# Mutating a minibinder against a TMP repeat-containing protein

A methionine on one of the target's helices stood out at this site, with side chains from two binder helices gathered around it. The target was a TMP repeat-containing protein from Alphaproteobacteria, possibly a single domain of it, and the starting design was an 88-residue minibinder.

Target sequence: MIDRDAYVEKAKANIDKWNAEIDKMQANAKEAQADAKIEYEKQLAEMRKQRDEAEAKMKEAQQASNAAWDDMSKGFQAAWESISDSFQSAMKRFK

Starting design: GREEKRRFFKGLMRIHASLLSNFELPRESIIRILRNVAEIIDIFYGALTPEDQAIAARLLRAIEDYPSAEDPDAQLRKIIALIREAGA

The two are predicted to dock like this:
């Protein structure tokens, strides 16, 4: 069974890191050439969307009953891993 | 309960369809994300309706075929459509 408090603490730390990375990439997008800027802004919009979905999942985990957490904890972890993987891939494209 | 699990499963499918549709991902990331989809199906399978179980079975087969697909982009589009169907 995955520890809920550890899941939430890890999620909070990662969301803070992602917010900082989004801010850096937004600054880089402002300096980009017009054609590249369109693609950067599109990718930033998706990164913000996925950050919001990760935050929503973290809040669901915080609010879940113990019974619901026991039943669904691996599902929470799997979703988190997928969001994190896609976010890391998006960050690599901007570098 | 079963209804809560079904709603949660559907939300997870929608998230994964969005991730796979909206990011240009390297092959190894796609494979890892698809393994997570397969794991989610395994976790929730018993809670799904028979209709959704049939969709999930088709989705699992499509995921298994992805690494060896002759046209990976076409296979991924098929997988995304199945994920959306499972999340509907």
């Amino acid at each position: 069974m995955i520890d809920r408090d550890a899941y939430v603490e890890k999620a909070k730390a990662n969301i803070d890191k992602w917010n900082a990375e989004i801010d850096k990439m937004q600054a880089n997008a402002k300096e980009a050439q017009a054609d590249a800027k369109i693609e950067y802004e599109k990718q930033l919009a998706e990164m913000r969307k996925q950050r919001d979905e990760a935050e929503a999942k973290m809040k669901e985990a915080q609010q879940a009953s113990n019974a619901a957490w026991d039943d669904m904890s691996k599902g929470f972890q799997a979703a988190w891993e997928s969001i994190s993987d896609s976010f890391q891939s998006a960050m690599k494209r901007f570098k | 309960g079963r209804e809560e699990k079904r709603r949660f499963f559907k939300g997870l499918m929608r998230i994964h369809a969005s991730l796979l549709s909206n990011f240009e991902l390297p092959r190894e990331s796609i494979i890892r994300i698809l393994r997570n989809v397969a794991e989610i199906i395994d976790i929730f399978y018993g809670a799904l309706t028979p209709e959704d179980q049939a969709i999930a079975a088709r989705l699992l087969r499509a995921i298994e075929d992805y690494p060896s697909a002759e046209d990976p982009d076409a296979q991924l589009r098929k997988i995304i459509a199945l994920i959306r169907e499972a999340g509907a």

Nothing was measured at the bench, so all structures and binding effects here are computational predictions.

That methionine was target Met72, flanked by binder Glu4, Lys5, Phe8 and Phe44. Further along, binder His16 and Asn36 hydrogen-bonded to target Ser82. A script chose the mutations and applied each set to the working design, meaning the best one found up to that point.

## Round 1: F8W/S29Y/N36F

It would seem that F8W/S29Y/N36F left predicted affinity much lower. Binder Phe8, on the first helix, had rested against target Lys57, Met72 and Phe76. On the second helix, binder Ser29 had hydrogen-bonded to target Asp85 and Ser89, and binder Asn36 to target Ser82. The variant could not be placed reliably. Crowding by bulkier rings and loss of hydrogen bonds were both plausible causes.

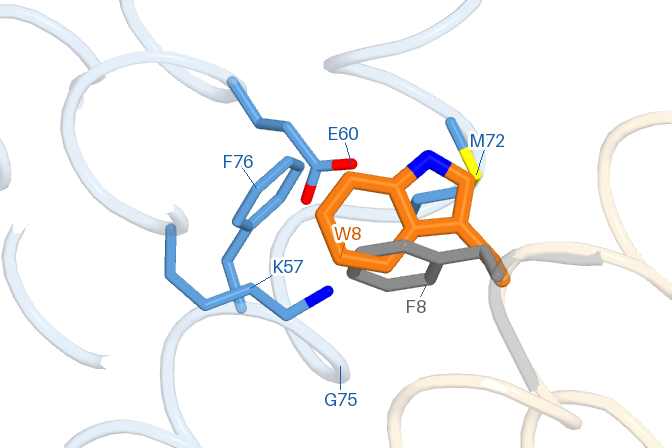
F8W overlaid on the earlier pose, with the old side chain gray, the new one orange, and target residues including Lys57, Met72 and Phe76 blue. Here and below, any dashes link polar atoms that lie close in one sampled model; the text goes by what most predictions agree on, which may be fewer bonds.

## Round 2: E4Y/F8L/F44R

In this model, E4Y/F8L/F44R appeared to leave the binder far worse at binding. All three original side chains had touched target Met72, and without them the binder moved elsewhere. Its Tyr4 met target Ala32, Tyr40 and Phe94, its Leu8 met target Met25, Met91 and Phe94, and its Arg44 met target Met91. This suggested that the original cluster helped set the binder's position.

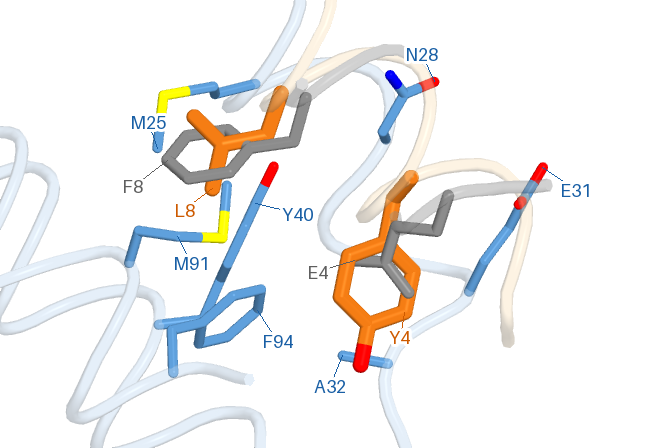
F8L and E4Y, with the old binder overlaid on the new pose, near target Met25, Tyr40, Met91 and Phe94.

## Round 3: E4M/S18E/F23L

According to the structural model, E4M/S18E/F23L sharply decreased binding. Binder Glu4 had touched target Met72, binder Ser18 had hydrogen-bonded to target Lys49 and Gln50, and the binder's loop residue Phe23 had lain against target Glu46, Gln50 and Ala90. No dependable complex emerged. A new negative charge near target Glu46 may have hurt, but the mutations were not separated.

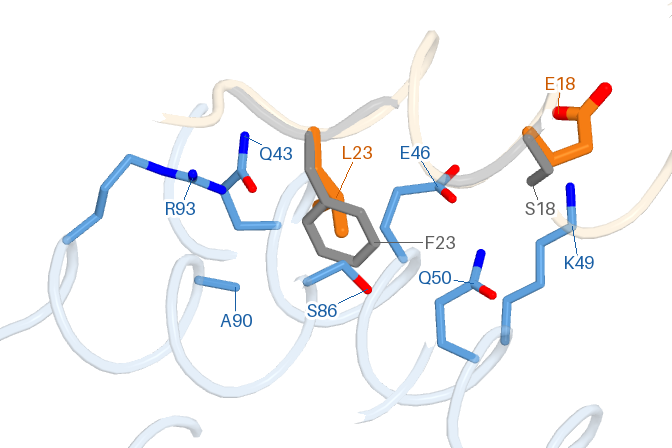
F23L and S18E overlaid on the earlier pose, beside target Glu46, Lys49, Gln50 and Ala90.

## Round 4: F8S/I15R/N22Q

With F8S/I15R/N22Q on the binder, predicted affinity fell far below that of the working design. Serine removed the binder's ring beside target Met72 and Phe76, and arginine put a charge where binder Ile15 had met the hydrophobic target Ile83. Binder Asn22 had only grazed target Gln43, Glu46 and Lys49. Lost hydrophobic packing seemed the likelier problem, though the variant's placement was too uncertain to inspect.

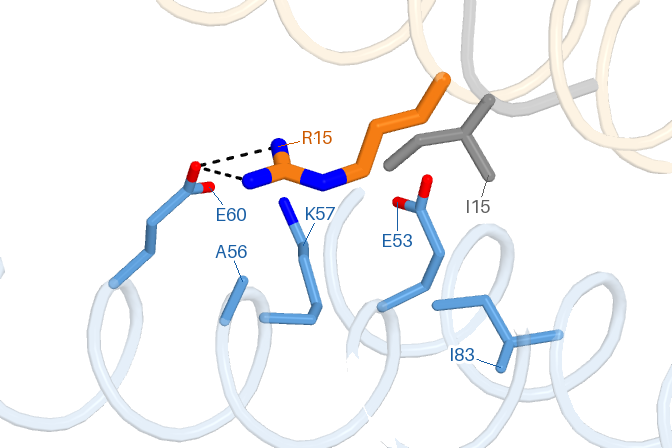
I15R with target Glu53, Lys57, Glu60 and Ile83.

## Round 5: F8I/L19P/I33L

Let's talk about F8I/L19P/I33L, which badly hurt predicted binding. Binder Leu19 had contacted target Gln50, Ser82 and Ile83, and binder Ile33 had also leaned on that serine. The model found no convincing arrangement afterwards. Proline lacks the backbone hydrogen that a helix relies on and may have distorted the first helix, while losing the binder's Phe8 ring offered another explanation.

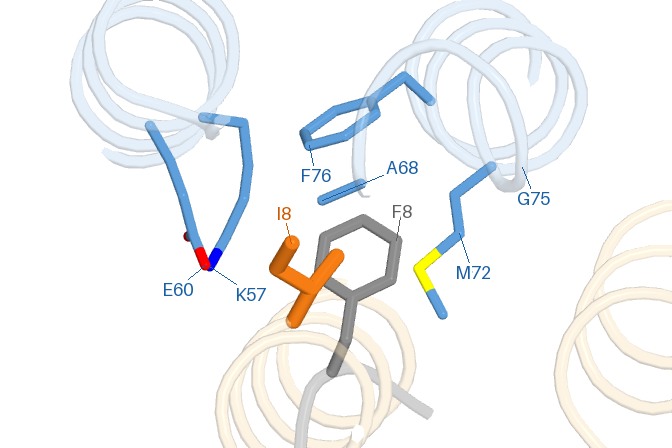
F8I with target Lys57, Met72, Gly75 and Phe76.

## Round 6: L12F/S29D/I40K

L12F/S29D/I40K was strongly unfavorable for computed binding. Binder Leu12 and Ile40 had sat against target Gly75 and Ala78 respectively, small residues that let helices approach closely. A ring or a charge might have fitted poorly there, and binder Asp29 might have repelled target Asp85, the old serine's partner. No trustworthy pose was available to check either idea.

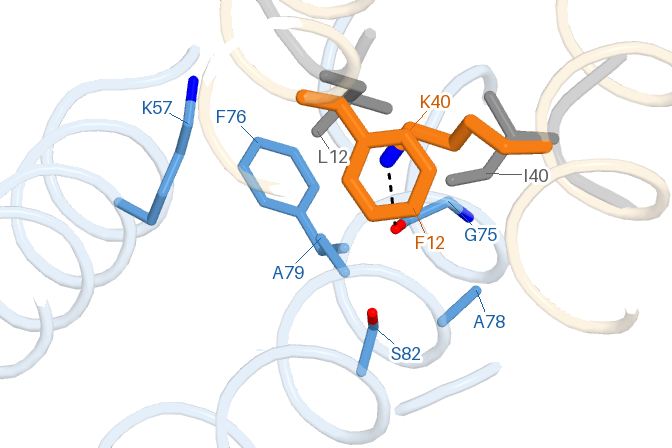
L12F and I40K with target Gly75, Phe76, Ala78 and Ala79.

## Round 7: F8R/S18K/R32V

F8R/S18K/R32V seemed to leave modelled affinity far lower. The binder's Phe8 and Ser18 became positively charged next to target Lys57 and Lys49, and valine could not keep the salt bridge from binder Arg32 to target Asp85. Poor charge matching was a reasonable inference, although the variant never settled into a clear position.

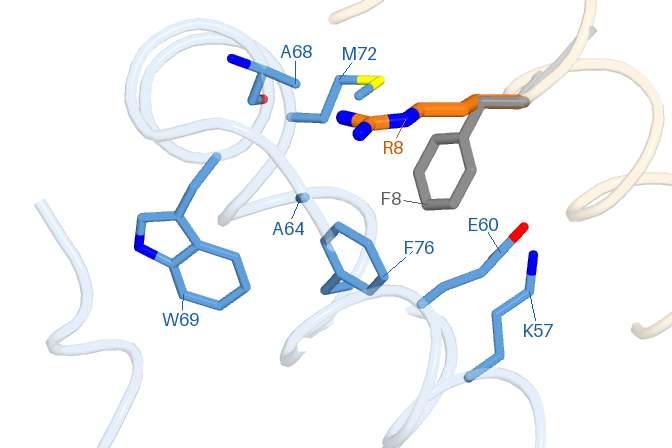
F8R overlaid on the earlier pose, among target Lys57, Glu60, Met72 and Phe76.

## Round 8: S29T/I40F/F44T

In this model, S29T/I40F/F44T appeared to make the binder much worse at binding. Binder Thr29 kept the hydrogen bond to target Ser89 but only touched target Asp85. Binder Phe40 spread from target Ala78 onto Gly75 and Ala79, while binder Leu12 lost its contact with that glycine. Binder Thr44 left target Met72, which binder Ile43 picked up. The new packing apparently did not repay the losses, and the starting sequence remained the working design.

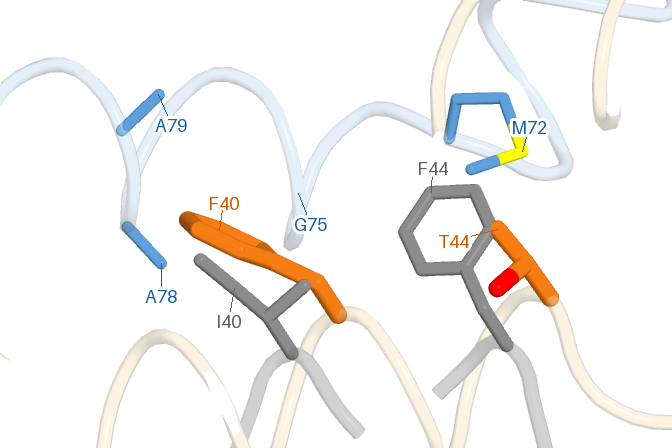
I40F and F44T with target Met72, Gly75, Ala78 and Ala79.

## Round 9: I15M/I30T/Y45G

With I15M/I30T/Y45G on the binder, predicted affinity increased. Binder Ile15 had packed against target Ile83, and the longer, more flexible methionine also reached target Glu53 and Ala79. Binder positions 30 and 45 made no lasting target contact before or after.

Elsewhere, binder Phe44 gained target Gly75. The salt bridge from binder Lys5 to target Asp71 disappeared, as did the packing of binder His16 and Leu19 against target Ala79 and Gln50. Methionine was the most visible candidate for the gain, but the other mutations could have acted through the fold. All three were carried forward.

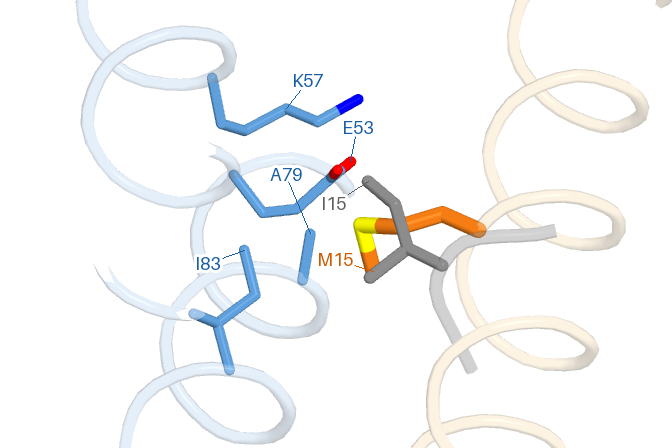
I15M with target Glu53, Lys57, Ala79 and Ile83.

## Round 10: L19I/F23V/L25A

Next came L19I/F23V/L25A, which hardly changed predicted binding. Binder Ile19 kept leucine's contacts with target Ser82 and Ile83. In the binder's loop, Val23 gave up packing against target Glu46 and Gln50, and Ala25 gave up target Ser86, leaving both with only glancing contacts. Binder Pro26 also lost target Ser89. The contacts did not explain why this cost so little, and the mutations were not kept.

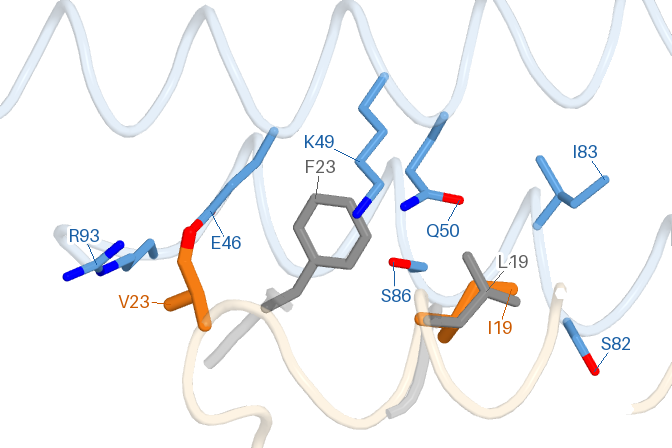
L19I and F23V with target Glu46, Gln50, Ser82, Ile83 and Arg93.

## Round 11: E4W/M15N/F44T

E4W/M15N/F44T was unfavorable for predicted binding. Binder Trp4 extended from target Met72 to Ala68 and Asp71, while binder Thr44 kept target Met72 but lost Gly75. Binder Asn15 merely brushed target Glu53 and Lys57, giving up methionine's packing. As in the earlier F44T variant, binder Ile43 gained target Met72 and binder Leu12 lost target Gly75. Smaller polar side chains at 15 and 44 may have outweighed the added contacts.

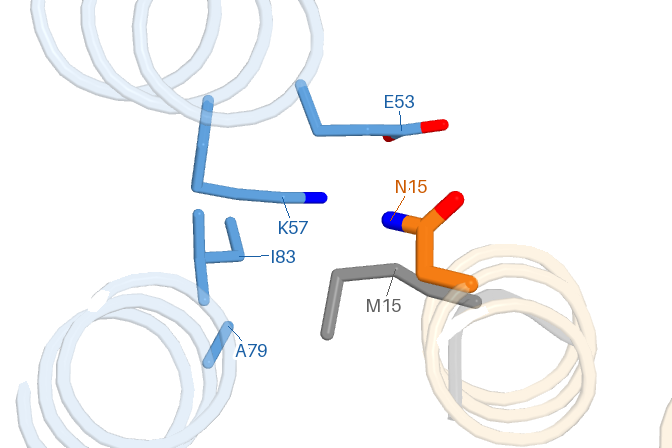
M15N with target Glu53, Lys57, Ala79 and Ile83.

## Round 12: L19I/E39K/R77E

It would seem that L19I/E39K/R77E left predicted affinity much higher. Binder Glu39, on the second helix, had sat close to target Glu81. Lysine only skimmed target Ala78 and Glu81, so any benefit probably came from relieving repulsion between like charges. Binder Ile19 added target Gln50 to Ser82 and Ile83, and binder position 77, on the fourth helix, stayed off the interface.

Binder Glu4 also gained hydrogen bonds to target Ser65 and packing against Ala68, while binder Phe8 lost target Gly75 and binder Met15 lost target Ala79 and Ile83. No single mutation could take the credit, and all three joined the working design.

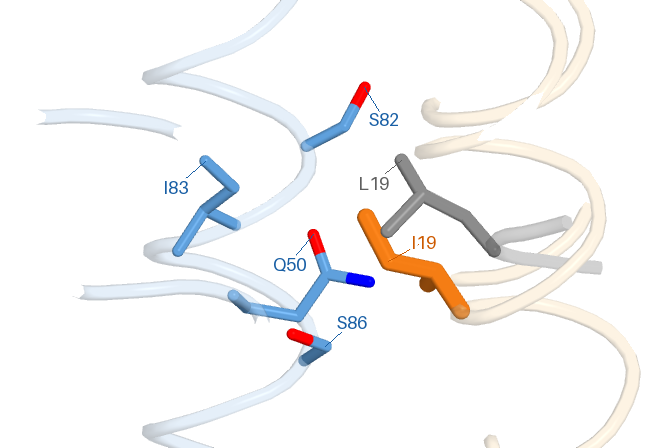
L19I with target Gln50, Ser82, Ile83 and Ser86.

## Round 13: N22D/I33V/K39H

According to the structural model, N22D/I33V/K39H greatly decreased binding. Binder Asn22 had made a backbone hydrogen bond to target Gln43 and rested against Glu46, so aspartate risked a new pairing of like charges. Valine shortened binder Ile33, which had touched target Ser82 and Asp85, and histidine largely removed the positive charge near target Glu81. Without a reliable complex, these remained guesses.

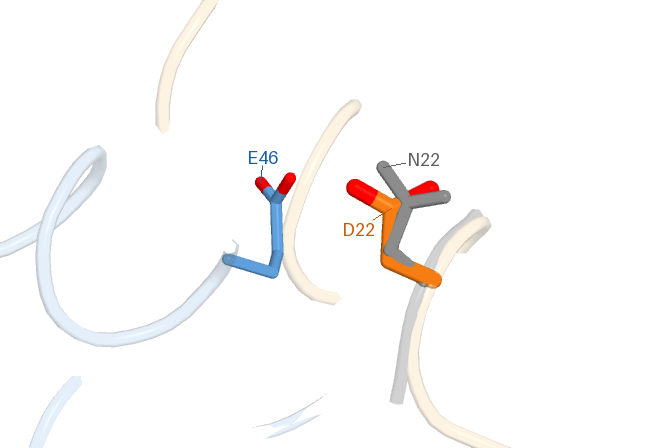
N22D beside target Glu46.

## Round 14: I31A/G45Y/I83M

With I31A/G45Y/I83M on the binder, computed affinity roughly matched the working design. Binder positions 31 and 45 on the second helix and 83 on the fourth had no persistent target contact in either version. Restoring binder Tyr45 without evident cost hinted that glycine had not driven the gain in round 9. The working design stayed unchanged.

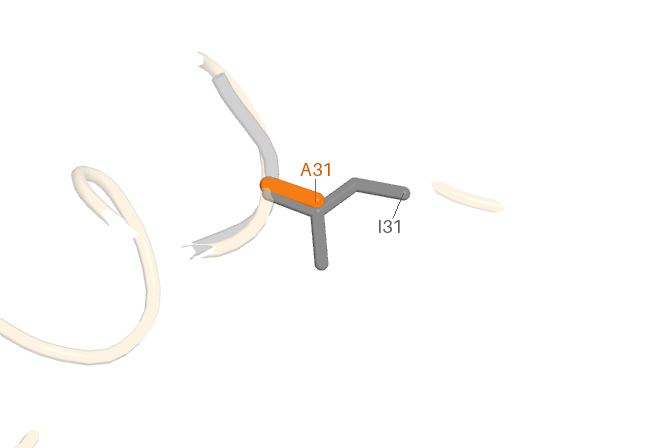
I31A, with no target residue near enough to draw.

## Round 15: K5E/R7L/F8L

Let's talk about K5E/R7L/F8L, which severely hurt predicted binding. Binder Lys5 had regained its salt bridge to target Asp71, and glutamate reversed that charge. Binder Phe8 had been surrounded by target Lys57, Glu60, Ala61, Met72 and Phe76, a space that leucine probably filled less well. Binder Arg7 had no stable target contact. The variant's position was unresolved, so the blame could not be divided.

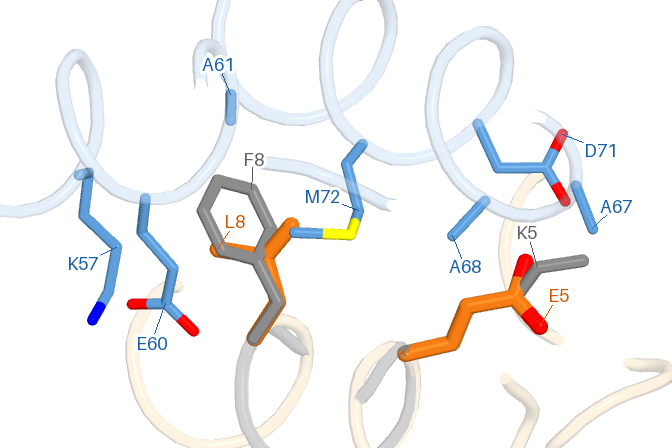
F8L and K5E overlaid on the earlier pose, near target Lys57, Glu60, Asp71 and Met72.

## Round 16: M15I/I19L/K39E

M15I/I19L/K39E was highly unfavorable for modelled binding. It restored three starting residues: binder Ile15 traded target Glu53 and Ala54 for Ile83, binder Leu19 lost target Gln50, and binder Glu39 held no consistent contact. Binder Glu4 lost target Ser65 and Ala68, although binder Phe8 and Pro26 regained target Gly75 and Ser89. Since I30T, Y45G and R77E were still present, the three reverted positions seemed to matter as a group.

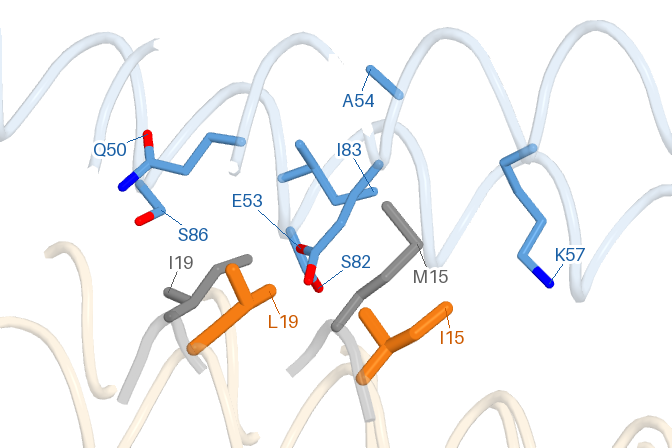
I19L and M15I with target Gln50, Glu53, Ala54, Ser82 and Ile83.

## The final design and what the target wants

The best design came from round 12. It carried I15M/L19I/I30T/E39K/Y45G/R77E and was predicted to bind far better than the start, with a confidently modelled interface.

Final design: GREEKRRFFKGLMRMHASILSNFELPRESTIRILRNVAKIIDIFGGALTPEDQAIAARLLRAIEDYPSAEDPDAQLEKIIALIREAGA

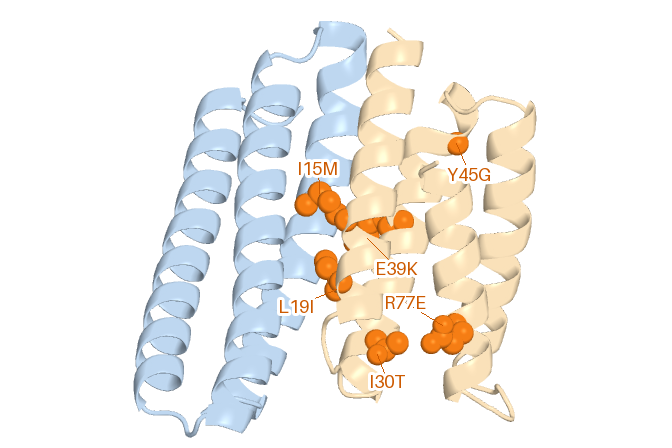
The whole final complex, with the target pale blue, the binder pale orange and the side chains that differ from the start as orange spheres.

The predictions favored phenylalanine at binder positions 8 and 44 around target Met72, with binder Glu4 reaching target Ser65 and binder Lys5 pairing with target Asp71. Every variant that replaced binder Phe8 or Phe44 fared worse, though each carried other mutations too.

Along the middle, they favored aliphatic binder residues at 12 and 40, facing target Gly75 and Ala78, and the binder combination of Met15, Ile19 and Lys39. The final model kept hydrogen bonds from binder His16 and Asn36 to target Ser82, and salt bridges from binder Arg32 and Glu24 to target Asp85 and Arg93, although none was tested alone. Binder Phe23 packed broadly, but an earlier variant had tolerated valine there.

The predictions argued against acidic side chains facing target Glu46, Asp71, Glu81 or Asp85. They also disfavored sets that put proline in the binder's first helix, polar residues at its position 15, or rings and charges against the small residues of the target helix.